# Reading a nanobody interface with a bacterial monooxygenase

The target was an antibiotic biosynthesis monooxygenase from Flavobacteriaceae: MSYKVILTSKINAETYDNLLLFLEKNLPNVRSFKGCNSVDILFNTEKDEMVFYEDWNTKLDHLEYLNFIRENGVLQELSGFIAQGPEIKYFEVLSI

The starting binder was a 120-residue nanobody: QVQLVESGGGLVQPGGSLRLSCAASGFTFSKYYMTWVRQAPGKGPEWIAVIDTAGKTDRTDSTKGRFTISRDNAKNTLYLQMTSLKPEDTALYYCAKIDLPNGFVIGVYRGPGTQVTVSS

The site centred on a helical stretch of the target carrying Leu60, Leu63, Leu66 and Arg70. The binder's framework and first two binding loops, CDR1 and CDR2, met one end. Its third loop, CDR3, covered the other and reached target Ile82, Pro86 and Ile88. Numbering is sequential along each chain, with no antibody scheme.

All structures here, and all gains and losses in binding, were computational estimates rather than measurements. Each variant was built on the best design so far, called the baseline, and compared with it.

## Contacts across the three loops

In the computational screen, changing phenylalanine 104 to leucine was predicted to weaken binding. In CDR3, the ring had rested against target Ser79, Ile82 and Pro86. Leucine offers less hydrophobic surface, a plausible cost, but the variant could not be placed reliably on the target.

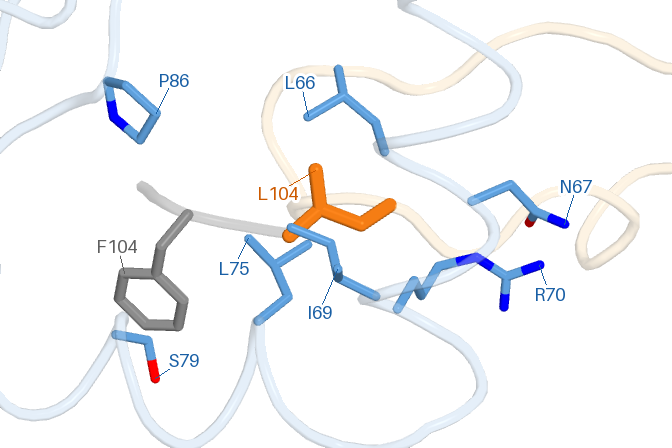
Phenylalanine 104 to leucine, overlaid on the earlier pose near target Leu75, Ser79 and Pro86, with the old side chain gray, the new one orange and target residues blue. These views use one predicted model apiece and draw its polar contacts as dashes; the description keeps to bonds found in a majority of the models.

Scoring of aspartate 52 to arginine, lysine 56 to aspartate and isoleucine 106 to leucine together placed predicted binding far below the baseline. Binder Asp52 and Lys56 had formed salt bridges with target Lys59 and Glu92, respectively, while binder Ile106 lay against target Leu66 and Arg70. No dependable pose emerged. Reversing both CDR2 charges may have turned attraction into repulsion, though no substitution was tested alone.

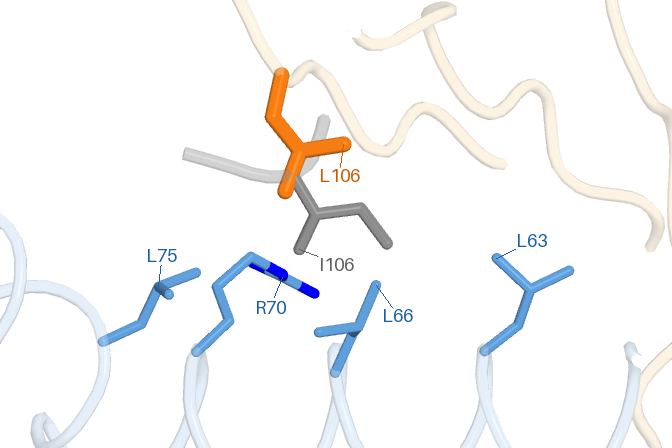
Isoleucine 106 to leucine, overlaid on the earlier pose near target Leu66 and Arg70.

The tyrosine 33 to lysine variant was predicted to bind far worse. This CDR1 ring had leaned on target Leu63, and without it the binder's placement became uncertain. A positive charge probably suited neither that leucine nor nearby target Lys59.

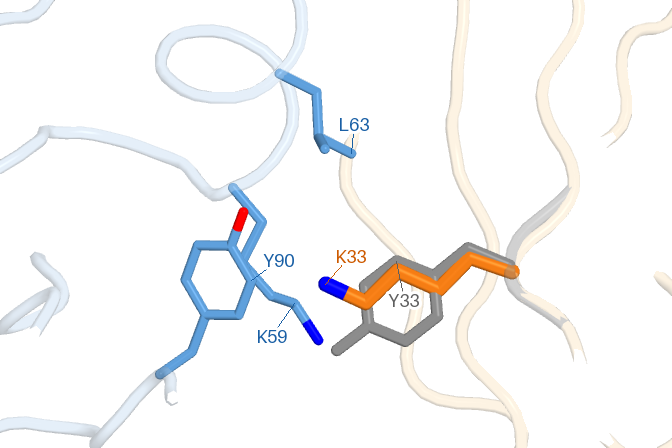
Tyrosine 33 to lysine, overlaid on the earlier pose near target Lys59, Leu63 and Tyr90.

## The near side of CDR3

With proline 101 to glutamate included, the binder was expected to outbind the baseline. Proline had touched target Leu66 and Ile88, whereas glutamate found no lasting partner, so the contacts did not explain the gain. This variant became the baseline.

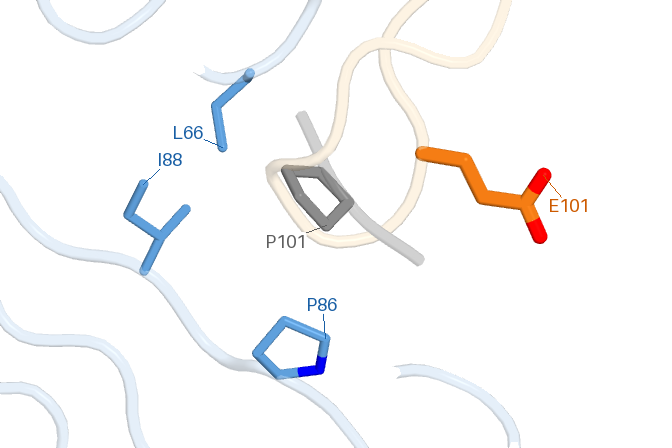
Proline 101 to glutamate, with target Leu66, Pro86 and Ile88.

For asparagine 102 to aspartate, the computed verdict was a severely impaired binder. Asparagine had only grazed target Pro86, and the variant had no trustworthy pose. The two side chains are similar in shape, which suggested that the added negative charge or the lost hydrogen-bond donor was responsible.

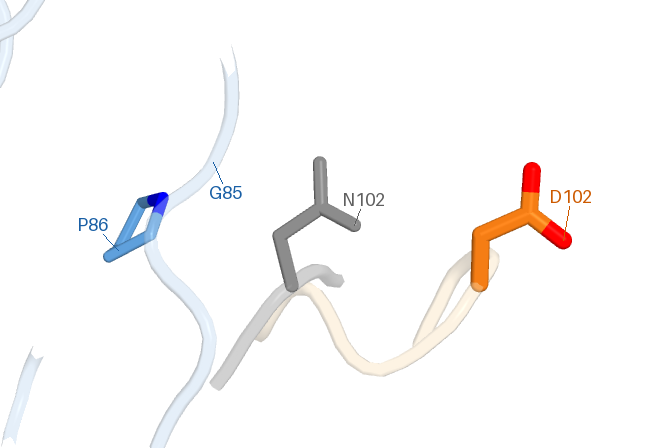
Asparagine 102 to aspartate, overlaid on the earlier pose near target Gly85 and Pro86.

## CDR1 beside the helix

Once threonine 35 to tyrosine was in the sequence, predicted affinity was much lower. The small threonine had just reached target Leu60. A large ring may not have fitted there, although the modelled complex was too uncertain to show a clash.

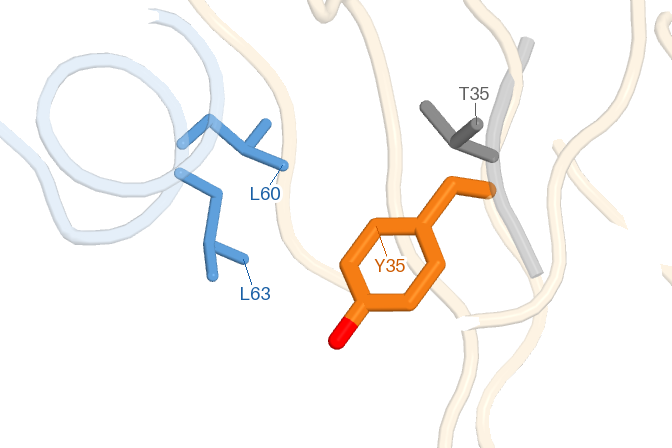
Threonine 35 to tyrosine, with target Leu60 and Leu63.

Changing threonine 35 to histidine was predicted to weaken binding sharply. The light contact with target Leu60 again gave way to an unresolved pose. Two chemically different rings had fared alike, pointing to limited room at this position.

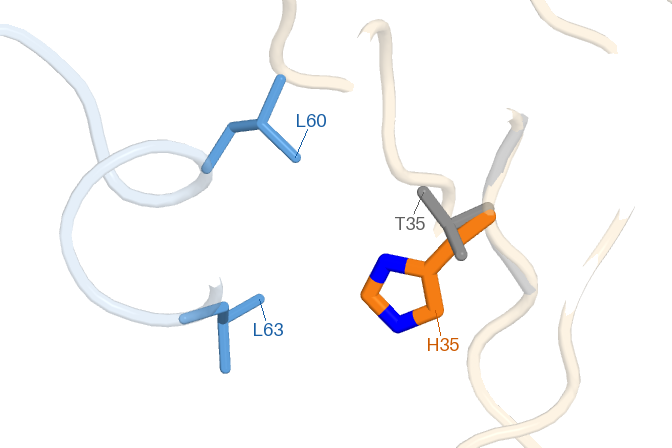
Threonine 35 to histidine, overlaid on the earlier pose near target Leu60 and Leu63.

## CDR3 along the helices

Scoring of lysine 31 to serine, valine 105 to proline and glycine 107 to glutamate together put predicted binding far above the baseline. Binder position 31 made no stable contact before or after. Valine had sat against target Leu66 and Asn67, while proline spanned the hydrophobic Leu63, Leu66 and Ile88. Glycine had skimmed target Arg70, while glutamate made backbone hydrogen bonds with Asn67 and Arg70.

Binder Glu101 also gained a salt bridge to target Arg70, and binder Ile106 settled against target Asn67 and Arg70. Proline restricts the backbone and may have helped organize the loop, but the credit belonged to the combination. All three substitutions were carried forward.

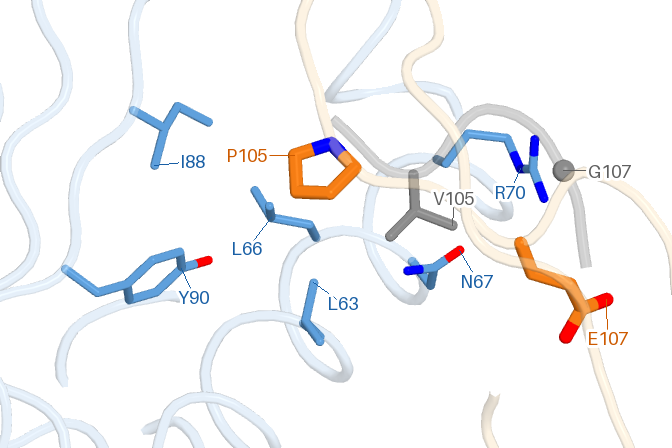
Valine 105 to proline and glycine 107 to glutamate, with target Leu63, Leu66, Asn67, Arg70 and Ile88.

On this baseline, the phenylalanine 104 to leucine variant was modelled as binding far worse. Leucine kept target Leu75, Leu78 and Pro86 and added Ser79, but missed Leu66 and Ile82. Despite some gains elsewhere, binder Glu101 lost its salt bridge and Pro105 left target Leu63. The larger ring seemed to help seat the whole loop.

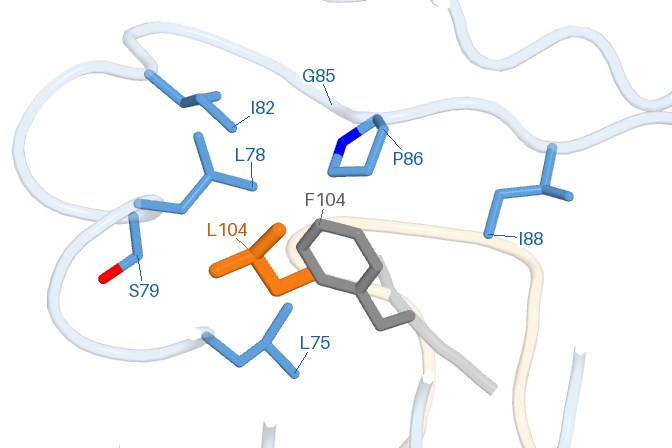
Phenylalanine 104 to leucine, with target Leu75, Leu78, Ile82 and Pro86.

With lysine 56 to tyrosine, glutamate 101 to glutamine and proline 105 to valine, the binder was expected to fall far short of the baseline. Tyrosine traded the salt bridge with target Glu92 for a hydrogen bond to Tyr3 and packing against Tyr3 and Lys59. Neutral glutamine lost target Arg70, and valine left the proline's hydrophobic patch, only brushing target Leu75. The new contacts apparently could not offset the combined losses.

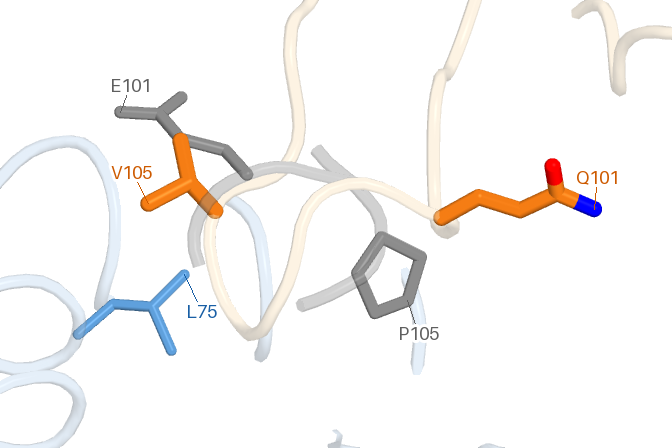
Proline 105 to valine and glutamate 101 to glutamine near target Leu75, with the old binder overlaid on the new pose.

For glutamate 107 to leucine, the predicted verdict was a much poorer binder. Backbone hydrogen bonds with target Asn67 and Arg70 dwindled to a glancing contact with Asn67, and binder Trp47 and Val50 lost some contacts with the helix. A side chain can influence backbone bonds indirectly, here perhaps by changing how the loop sat.

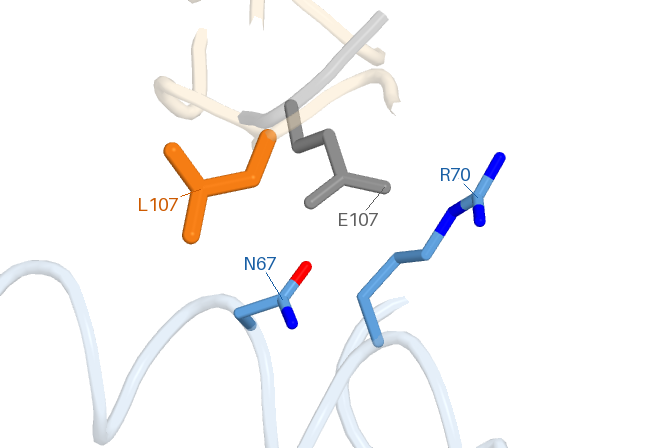
Glutamate 107 to leucine, with target Asn67 and Arg70.

## CDR1 away from the contact surface

Once phenylalanine 29 to valine was introduced, computed affinity was higher. Neither residue made steady contact with the target. Elsewhere, binder Tyr33 regained target Leu63 and binder Asp52 recovered its salt bridge to target Lys59, while binder Val50 and Phe104 lost target Leu63 and Leu66, respectively. The effect was presumably indirect, perhaps through repacking of CDR1. Val29 joined the baseline.

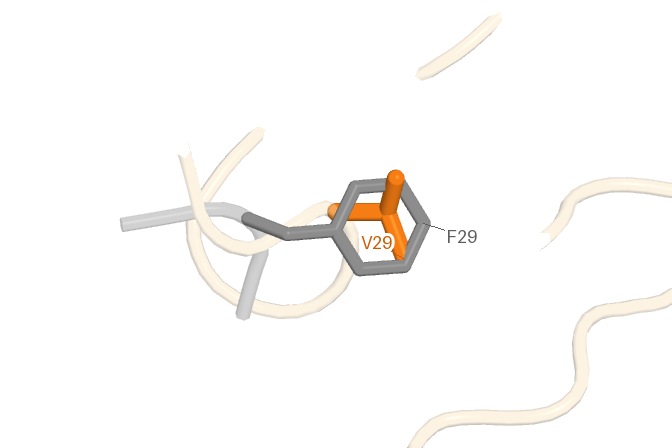
Phenylalanine 29 to valine, with no target residue close enough to draw.

## The middle of CDR3

Scoring of glycine 103 to arginine, phenylalanine 104 to tyrosine and isoleucine 106 to methionine left predicted binding far below the baseline. Arginine, like glycine, hardly engaged the target. Phenylalanine had nestled among target Leu75, Leu78, Ile82, Pro86 and Ile88, but tyrosine met only Ser79. Methionine exchanged target Leu75 for Asn67, and binder Glu101 and Pro105 lost their partners. Burying a hydroxyl may have been costly, though the three effects could not be separated.

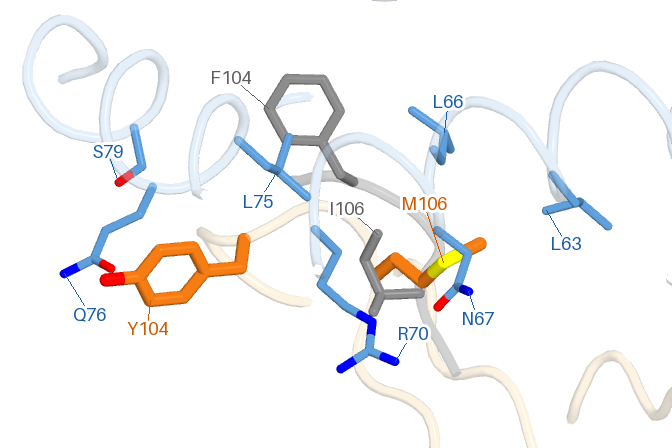
Phenylalanine 104 to tyrosine and isoleucine 106 to methionine near target Leu66, Arg70 and Ser79, with the old binder overlaid on the new pose.

The asparagine 102 to tryptophan variant was predicted to bind worse. Faint contacts with target Ser79, Gly85 and Pro86 became firmer packing against Leu75, Gln76 and Ser79, while binder Tyr33 lost target Leu63. Since both aspartate and tryptophan fell short, a small, neutral amide may have suited the loop best.

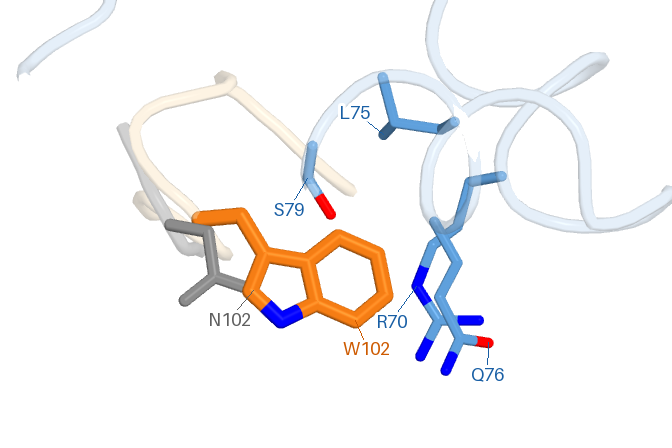
Asparagine 102 to tryptophan, with target Leu75, Gln76 and Ser79.

With glycine 103 to tryptophan included, the binder was expected to trail the baseline by a wide margin. Glycine had scarcely met target Pro86 and Ile88. Tryptophan covered both, reached Leu7 and Leu75, and hydrogen-bonded to the Pro86 backbone. However, binder Glu101, Phe104 and Pro105 lost target Arg70, Ile88 and Leu63, respectively. The bulky ring appeared to gain its contacts at its neighbours' expense.

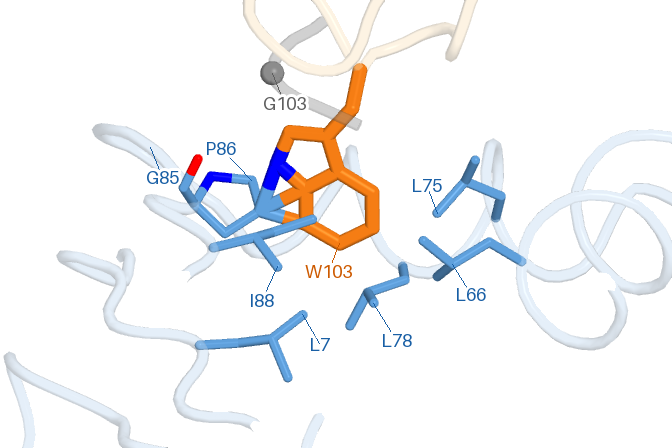
Glycine 103 to tryptophan, with target Leu7, Leu75, Pro86 and Ile88.

## The charged positions

For tyrosine 33 to serine, phenylalanine 104 to tyrosine and glutamate 107 to lysine, the computed verdict was a greatly weakened binder. The original residues had supplied packing against target Leu63, coverage of the patch around Leu78 and, by now, only a light touch on Asn67. No reliable pose was found. Lost hydrophobic contact and a positive charge near target Arg70 were both possible causes.

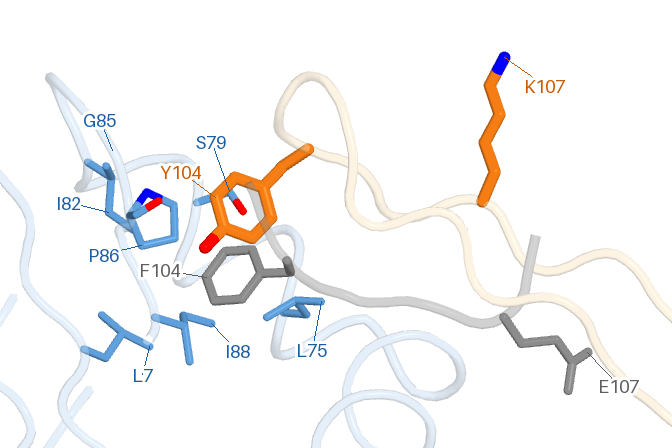
Phenylalanine 104 to tyrosine and glutamate 107 to lysine, overlaid on the earlier pose with target Leu75, Ile82, Pro86 and Ile88.

Once lysine 56 to tyrosine, glutamate 101 to aspartate and proline 105 to aspartate were in place, predicted affinity was far lower. None of the new residues held a contact. The salt bridges to target Glu92 and Arg70 vanished, as did the proline's packing against Leu63 and Leu66. Aspartate may have been too short at 101 and too polar at 105, but neither idea was tested alone.

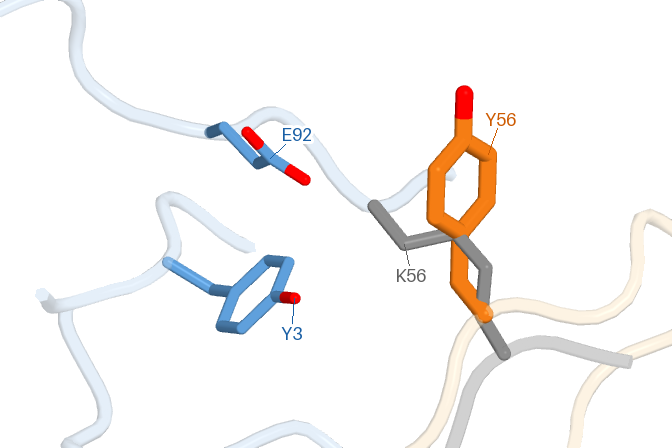
Lysine 56 to tyrosine, with target Tyr3 and Glu92.

In the screen, glutamate 107 to glycine was predicted to weaken binding greatly. Glutamate had only brushed target Asn67, and glycine made no stable contact. Binder Glu101 and Ile106 also both lost target Arg70. Together with the leucine result, this suggested that glutamate supported the surrounding interface despite touching little itself.

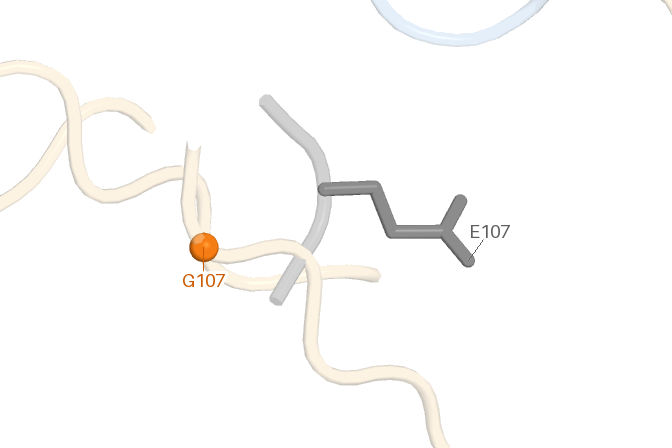
Glutamate 107 to glycine, with the old binder overlaid on the new pose and no target residue close enough to draw.

## The whole interface

The best design combined phenylalanine 29 to valine, lysine 31 to serine, proline 101 to glutamate, valine 105 to proline and glycine 107 to glutamate. It was predicted to bind far better than the starting nanobody, with a confidently modelled interface.

Its sequence was: QVQLVESGGGLVQPGGSLRLSCAASGFTVSSYYMTWVRQAPGKGPEWIAVIDTAGKTDRTDSTKGRFTISRDNAKNTLYLQMTSLKPEDTALYYCAKIDLENGFPIEVYRGPGTQVTVSS

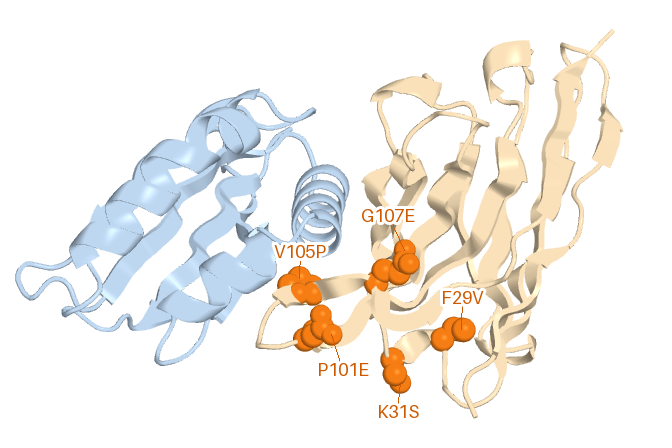
The final complex, with the target pale blue, the binder pale orange and side chains that differ from the start as orange spheres.

The predictions favored a hydrophobic CDR3 core. Binder Phe104 filled the patch of target Leu75, Leu78, Ile82, Pro86 and Ile88. Binder Pro105 lay on target Leu63 and Leu66, and binder Ile106 on target Leu66, Arg70 and Leu75. Binder Tyr33, Trp47 and Val50 covered the helix around target Leu60 and Leu63, though the last two were never varied.

Around that core, the favored design matched charges: binder Asp52, Lys56 and Glu101 paired with target Lys59, Glu92 and Arg70, respectively. Binder Asp58 and Thr60, also unvaried, added hydrogen bonds. Valine at 29 and glutamate at 107 were preferred despite little direct contact.

On the binder, the predictions argued against rings at 35, lysine at 33, aspartate at 102, tryptophan at 102 or 103, and leucine at 104. Tyrosine at 104 and reversed CDR2 charges also fared poorly, though only tested in combinations. Above all, the predictions favored keeping CDR3 seated on the target's hydrophobic patch and Arg70 over adding contacts that displaced it.